# Fitting a minibinder to Actinomadura immunity protein 35

The binder covers a mixed surface of acidic helical residues, short stretches of strand and loops rich in glycine or proline. That surface belongs to the target, immunity protein 35 of a polymorphic toxin system from Actinomadura.

Target sequence: MIELPHSGLSVPHTDLHVISLREAMHSYGVSFTAVLAVGQRVVGVAENDGRGGPTIFQPGAGNVFTWRDMEAFAAQCRHGGEPVDVGGLLDCLVDEYDLARRLATAAELGRTLIRAVVMDRYPTNVVEVDPPATDAQRAALIAHLADVPVPDGARWEIWDGHRWSPLTSQTP

Starting design, a 66-residue minibinder: MIIYNRFEVRYLLKLLDDELRSTIEKGETSTLDVTVSFNGKEYDLSMTVNRTEDDDLVVEDIEEIN

Predicted starting complex, target first:
């Protein structure tokens, strides 16, 4: 089993992945379409209409990777030690692609990302920042996060180039 | 300010699940005013939600009231 660095999804292999993501903002939410591949072959799309329902797999032409193949793959996955369904799997694969892409862009400018994490390690709000080099810079960053409208109970994490780690102290 | 990423609608529906299901009959669409808390700050929302015959909740609109 392999743990994906951004989503925290545990997978048996990494051949199934997202290769592109398009989002659209609406008055009610954010919709998206993500292109899925197994290895180098496109197998379909992951779609969400932004209205609160689960992310759906739409298989491509042929029988390269079917609904049953997707369900079988999801059955082998875990997130935080818990089972995931197809929708949960696809959400994690989209997060994995999106955060990797955003980190690559930030790194070109010498910047990193911080993120709010909710509901058993689901990343939400993502902010690009200069890496804090001093305790004072870190404290100033933390102070600004108090004004960001994130869900109650969210925890902030920062990418150090290798892993996500807590930005703030955790106390019960 | 609330609808800036692909997961916030799912969070709202989980947070409000019992209230929405107690208010909306299967196959009906209803508009509700709800108060939610983000980072300790309260937000008033007007949500239009459809409860499908299959008992799924589908958001048709969200507006911040204030």
């Amino acid at each position: 089993m392999i743990e994906l660095p951004h989503s925290g999804l545990s997978v048996p292999h990494t051949d199934l992945h997202v290769i592109s993501l398009r989002e659209a903002m609406h008055s009610y939410g954010v919709s998206f379409t993500a292109v899925l591949a197994v290895g180098q072959r496109v197998v379909g799309v992951a779609e969400n209409d932004g209205r609160g329902g689960p992310t759906i797999f739409q298989p491509g032409a042929g029988n390269v990777f079917t609904w049953r193949d997707m369900e079988a793959f999801a059955a082998q996955c875990r997130h935080g030690g818990e089972p995931v369904d197809v929708g949960g799997l696809l959400d994690c694969l989209v997060d994995e692609y999106d955060l990797a892409r955003r980190l690559a862009t930030a790194a070109e400018l010498g910047r990193t990302l911080i993120r709010a994490v909710v509901m058993d390690r689901y990343p939400t709000n993502v902010v690009e920042v200069d890496p804090p080099a001093t305790d004072a810079q870190r404290a100033a960053l933390i102070a600004h996060l108090a004004d960001v409208p994130v869900p109650d109970g969210a925890r902030w994490e920062i990418w150090d180039g290798h892993r996500w780690s807590p930005l703030t102290s955790q106390t019960p | 300010m609330i609808i800036y990423n692909r997961f916030e609608v799912r969070y709202l529906l989980k947070l409000l699940d019992d209230e929405l299901r107690s208010t909306i009959e299967k196959g009906e669409t209803s508009t509700l005013d709800v108060t939610v808390s983000f980072n300790g700050k309260e937000y008033d929302l007007s949500m239009t939600v459809n409860r499908t015959e299959d008992d799924d909740l589908v958001v048709e609109d969200i507006e911040e009231i204030n």

All structures and changes in binding here are computed, not measured.

At the start, the binder's first helix sets R6 and R10 against the target's acidic patch, around D91 and D95. Its N39 loop meets the target's A146–D152 stretch, and its third strand runs past target S27, Y28 and R51. Each candidate is built on the running best and compared with it.

## N5A/V9R/N39G

Does N5A/V9R/N39G impair binding? Yes, predicted binding is impaired. Binder N39 hydrogen-bonds to the backbone of target A146 and V148, and glycine has no side chain to do this. Binder N5 and V9 only graze the target. The candidate cannot be placed reliably, so the lost amide is just one plausible cause.

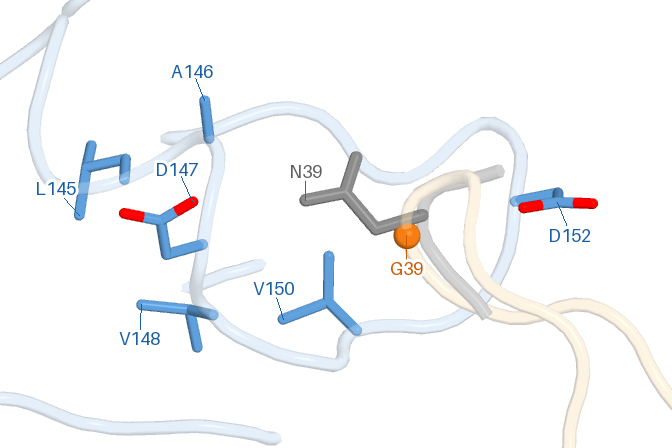
N39G overlaid on the earlier pose near target A146, V148, V150 and D152, with the old side chain gray, the new residue orange and target residues blue. Each close-up shows one of several predicted models, with close polar atoms joined by dashes; the description keeps to bonds found in a majority of the models.

## V59L/E60D

Is V59L/E60D a stronger or weaker binder than the running best? Weaker, by prediction. Binder V59 and E60, in the third strand, hold target R51 largely through their backbones. Both mutations preserve side-chain character, and without a dependable model of the complex, the contacts do not explain the loss.

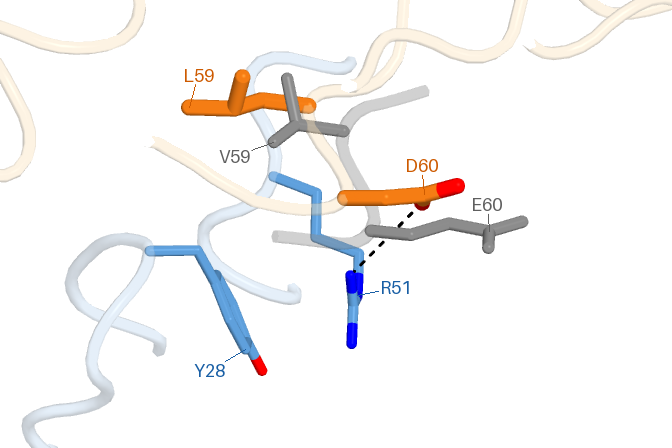
V59L/E60D beside target Y28 and R51.

## F38M/G40R/D61S

After F38M/G40R/D61S, how well does the binder bind? Less well than before, the prediction suggests. Binder F38 rests against target P149, V150 and P151, the G40 backbone bonds to target D152, and D61 bonds to target S27. The new arrangement is uncertain, but losing the ring, restricting a glycine turn or shortening residue 61 could each contribute.

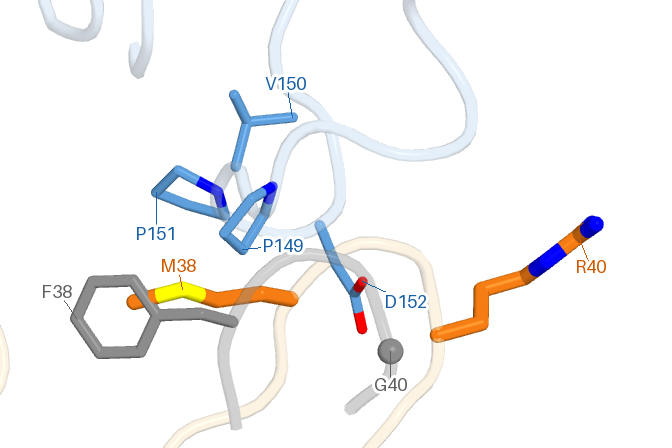
F38M/G40R along target P149, V150, P151 and D152.

## N5A/V9R/E60T

Does N5A/V9R/E60T impair binding? Yes, computed binding falls. Binder V9, on the helix, lies at the edge of target G50, R51 and G52, where a long, positive arginine might be crowded or repelled. With no trustworthy pose, that cannot be separated from trimming binder N5 or removing the charge of E60 near target R51.

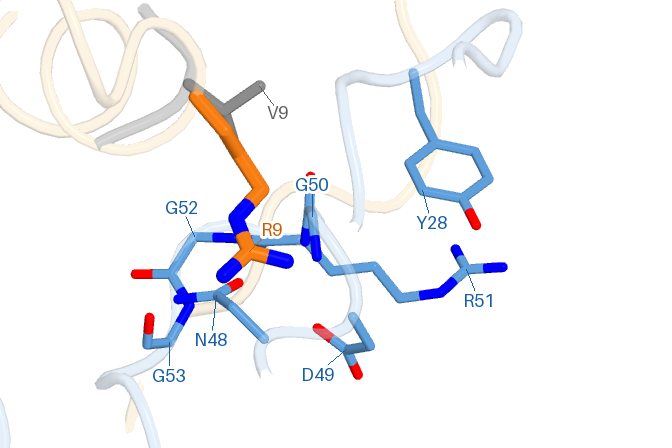
V9R overlaid on the earlier pose near target Y28, G50, R51 and G52.

## N39L/K41W/Y43L

Is N39L/K41W/Y43L stronger or weaker than the running best? It is predicted to be weaker. Leucine resembles binder N39 in size but cannot make its side-chain hydrogen bonds to the target backbone. In the binder's second strand, K41 has no lasting partner and Y43 only brushes target P149. Suspicion again falls on the missing amide, though the pose is unresolved.

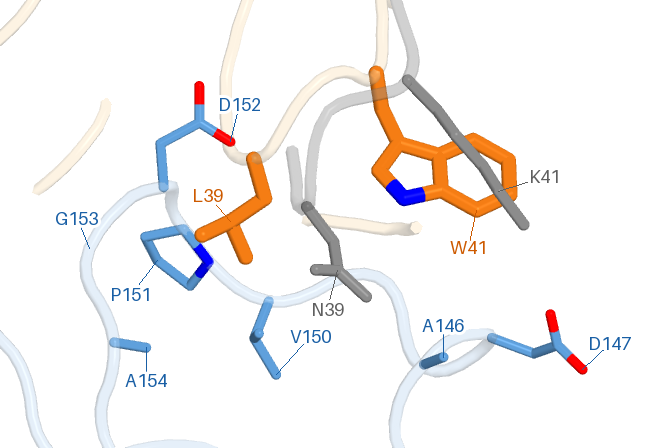
N39L/K41W overlaid on the earlier pose near target A146, D147, V150 and D152.

## Y43Q/V59L

After Y43Q/V59L, how well does the binder bind? Probably less well, according to the model. Y43Q removes an aromatic ring near target P149, while V59L enlarges a residue lying against target R51. Both replace good strand formers, but no reliable complex emerges to show what matters.

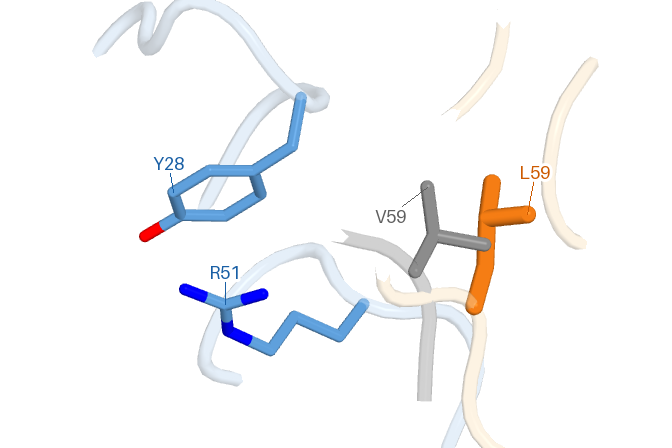
V59L near target Y28 and R51.

## M1I/I62Y

Does M1I/I62Y impair binding? Yes, binding is expected to suffer. The binder's terminal M1 hardly reaches target P149, whereas I62, in the third strand, sits against target Y28. A larger tyrosine may fit that spot poorly, although the candidate's placement is too uncertain to tell.

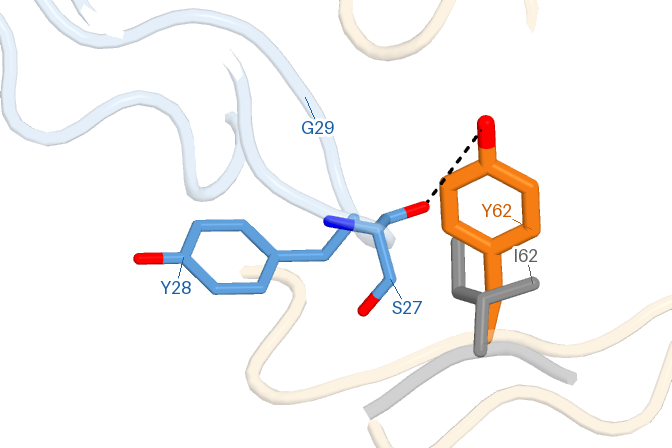
I62Y beside target S27, Y28 and G29.

## N5D/V59L

Is N5D/V59L stronger or weaker than the running best? Weaker, as modelled. N5D puts a negative charge in the binder loop that skims target V30, T124 and N125, and V59L again alters the residue beside target R51. Shielding that charge from water could be costly, but there is no firm pose to check. The starting design remains the running best.

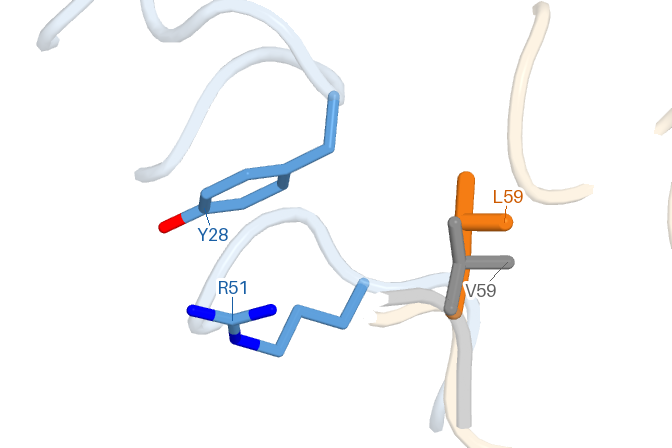
V59L with target Y28 and R51.

## Y4F/D56Q/V59L

After Y4F/D56Q/V59L, how well does the binder bind? It is predicted to bind far better, and all three mutations are carried forward. Binder L59 keeps valine's contacts with target R51 and also reaches target Y28. F4, lacking tyrosine's hydroxyl, goes from a glancing contact to a backbone-to-backbone hydrogen bond with target V30. Binder residue 56 has no stable contact before or after.

Binder R6 also rearranges, leaving target E23 and V94 for N48 and a salt bridge with D91. Since V59L appears in three losing candidates, the gain probably depends on its companions, perhaps on F4 seating the loop more closely.

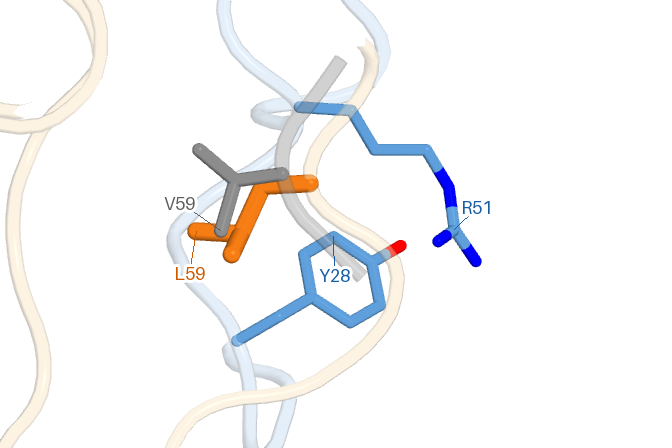
V59L alongside target Y28 and R51.

## I3P/L13M/E60D

Does I3P/L13M/E60D impair binding? Yes, predicted binding drops sharply. Binder I3 lies against target M25 and G29. Proline would shrink that contact and constrain the backbone next to the newly bonded F4. Binder L13 and E60 both border target R51, and without a credible pose their share of the loss is unknown.

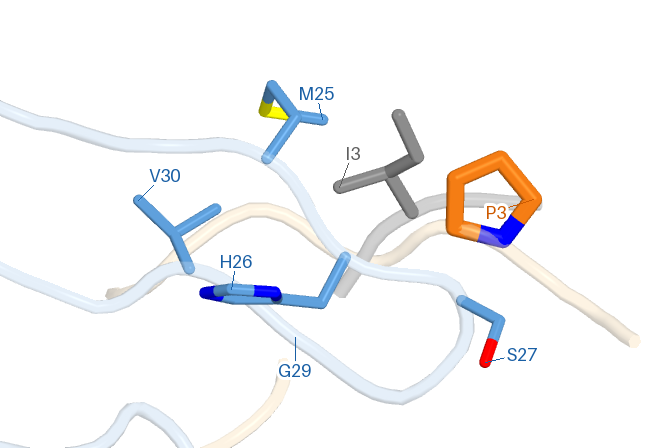
I3P near target M25, G29 and V30.

## I2L/L13W/L57D

Is I2L/L13W/L57D stronger or weaker than the running best? Far weaker, by prediction. The original binder residues make only marginal contact, I2 with target S27, and L13 and L57 around target R51. Tryptophan may crowd that target loop, or aspartate may unsettle the binder's third strand, but no dependable structure confirms either idea.

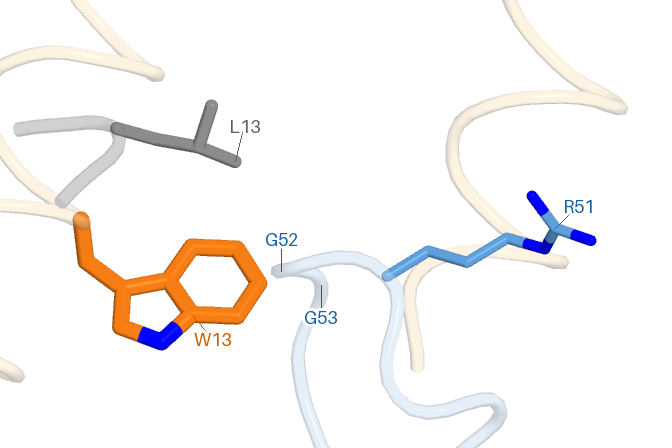
L13W overlaid on the earlier pose near target R51, G52 and G53.

## N50E/V58L/E60D

After N50E/V58L/E60D, how well does the binder bind? Better than before, the model suggests, and this becomes the running best. In the binder's second strand, E50 forms a salt bridge with target R51 where N50 had no steady partner. Binder D60 forms one too, replacing the backbone hydrogen bond of E60, while L58 leans on the same arginine as valine did.

Surrounding a positive side chain with carboxylates is a likely reason for the gain. E60D also occurs in two losing candidates, so the credit belongs to the combination.

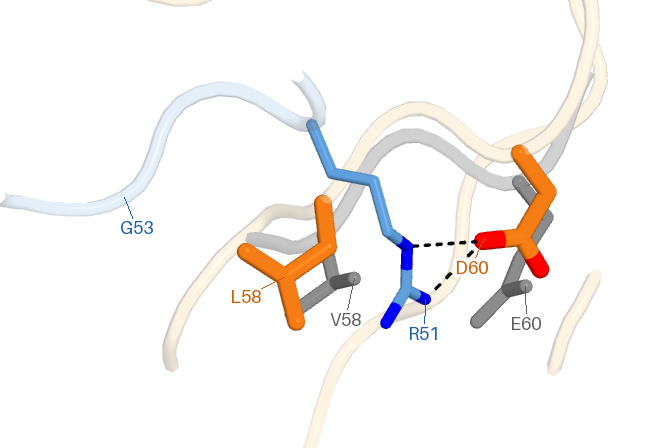
V58L/E60D beside target R51 and G53.

## I3P/L13M/S30A

Does I3P/L13M/S30A impair binding? Yes, computed binding is severely impaired. Binder P3 loses isoleucine's contact with target M25, M13 loses leucine's faint touch on target R51 and G52, and residue 30 stays clear of the interface. The whole binder shifts, with R6 trading target N48 and D91 for E23, V30 and D98. Proline is a reasonable suspect, but it is never tested apart from L13M.

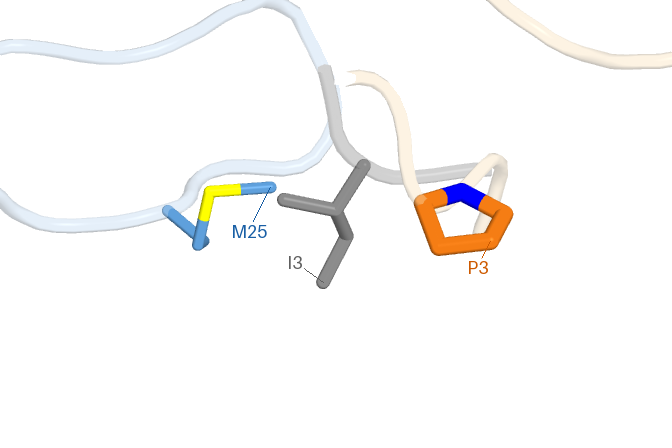
I3P near target M25, with the old binder overlaid on the new pose.

## E8I/L45F

Is E8I/L45F stronger or weaker than the running best? It is predicted to be stronger, and both mutations are kept. On the binder's helix, E8 has no lasting contact, whereas I8 nestles against target T124 and P151. A threonine methyl group and a proline ring plausibly suit a hydrophobic neighbor better than a charged one.

Nearby, binder N5 gains contact with target T124 and a hydrogen bond to the P123 backbone. Binder Y11 meets target P151 as binder N39 leaves it. Residue 45, in the binder's second strand, stays off the target, so any help from phenylalanine is presumably indirect.

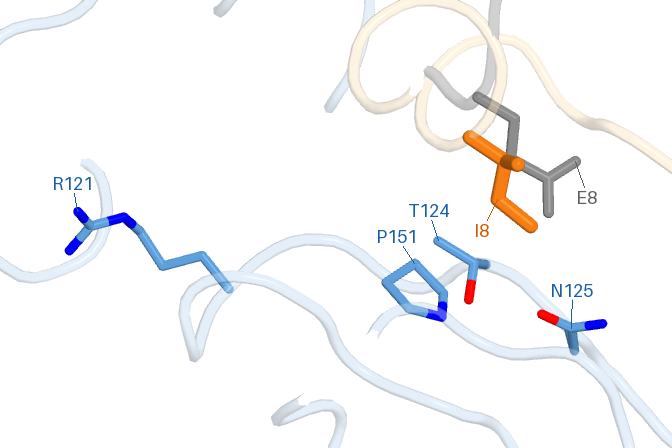
E8I among target R121, T124, N125 and P151.

## L13M/K14F/L15K

After L13M/K14F/L15K, how well does the binder bind? It is expected to bind less well. The helix does gain contacts: M13 settles closer to target G52, and F14 reaches target M119 where lysine had no firm hold. Binder residue 15 remains unengaged. However, binder N5 lets go of target P123 and T124, and R6 turns from target N48 toward E23 and D98. Those changes may outweigh the new packing.

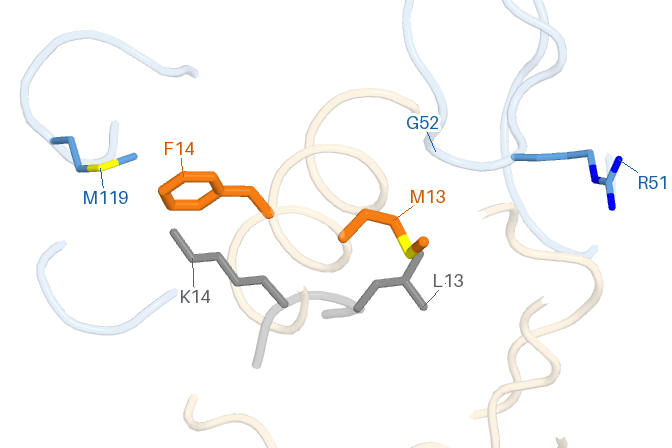
L13M/K14F near target R51, G52 and M119.

## L13M/K14F/I24V

Does L13M/K14F/I24V impair binding? Yes, modelled binding declines. Binder loop residue 24 stays away from the target in either form. M13 and F14 again meet target G52 and M119, with the same changes at binder N5 and R6. The repetition points to the shared pair, and suggests that new contacts along a helix can cost others near its start.

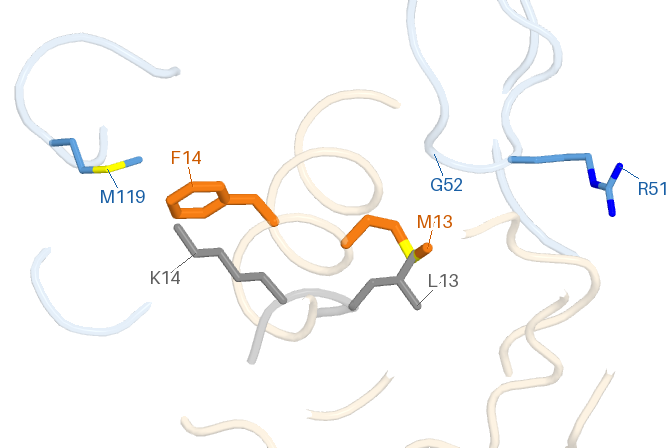
L13M/K14F with target R51, G52 and M119.

## F4Y/F38H/D61N

Is F4Y/F38H/D61N stronger or weaker than the running best? Much weaker, by prediction. F4Y restores a hydroxyl where the binder lightly meets target Y28, G29 and V30. F38H makes the ring against target P149 and V150 more polar, and D61N neutralizes the partner of target S27. Any of these could hurt, and the resulting pose is too doubtful to distinguish them.

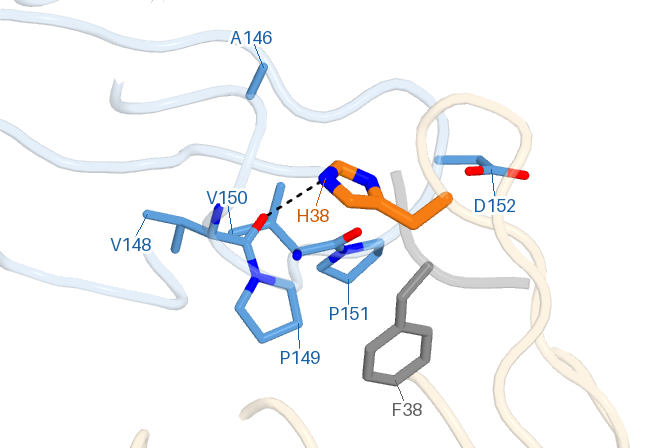
F38H beside target P149, V150 and P151.

## R6Q/I8N/F38Q

After R6Q/I8N/F38Q, how well does the binder bind? Far less well, the prediction indicates. Binder Q6 loses arginine's salt bridges with target D91 and D95 and only grazes target F32 and N48. Binder N8 keeps target T124 but loses P151, and Q38 keeps target V150 but loses P149. Neutral amides appear to be poor substitutes for charge and hydrophobic bulk here, though their separate costs are unknown.

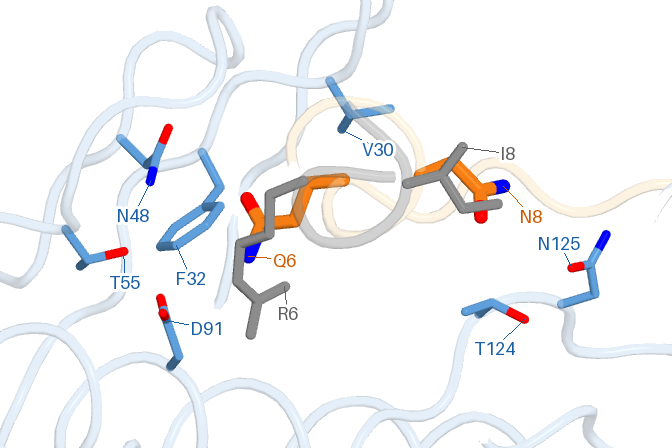
R6Q/I8N near target F32, N48, D91 and T124.

## Y4F/E8I/L45F/N50E/D56Q/V58L/V59L/E60D

The overall best design combines Y4F/D56Q/V59L, N50E/V58L/E60D and E8I/L45F. It is predicted to bind far better than the start, and its interface is modelled with confidence.

Final sequence: MIIFNRFIVRYLLKLLDDELRSTIEKGETSTLDVTVSFNGKEYDFSMTVERTEDDQLLLDDIEEIN

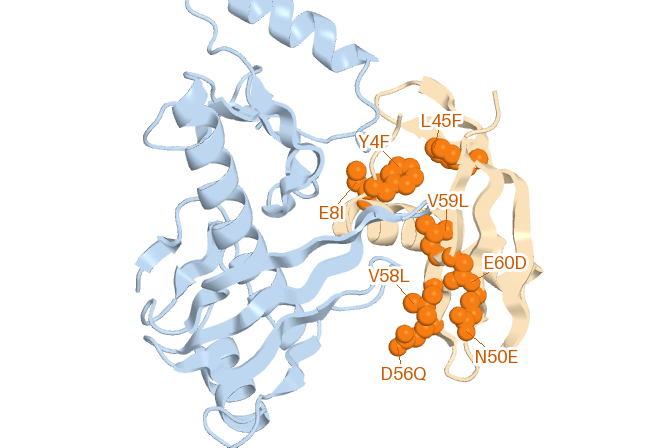
The whole final complex, with the target pale blue, the binder pale orange and side chains that differ from the start as orange spheres.

## What this target wants from a binder

The predictions favor complementary charge at two sites. Binder R6 and R10 face the target's acidic patch around D91 and D95, while binder E50 and D60 pair with target R51.

They also favor hydrophobic side chains against the target's rings and nonpolar patches. Binder I8 and Y11 cover target P151, F38 covers target P149 and V150, and F7 meets target Y122. In the binder's third strand, L59 and I62 rest on target Y28, with L58 along target R51. Phenylalanine at binder position 4 accompanies the largest predicted gain. For hydrogen bonds, the favored design keeps asparagines at 5 and 39 against the target backbone, and aspartate at 61 toward target S27.

The predictions disfavor candidates with proline at binder position 3, arginine at 9, methionine or tryptophan at 13, or phenylalanine at 14, and those that replace N5, R6, F38, N39 or D61. Every candidate carries several mutations, so these preferences are inferred from combinations. As V59L and E60D show, a mutation in a losing candidate can still belong in the best design.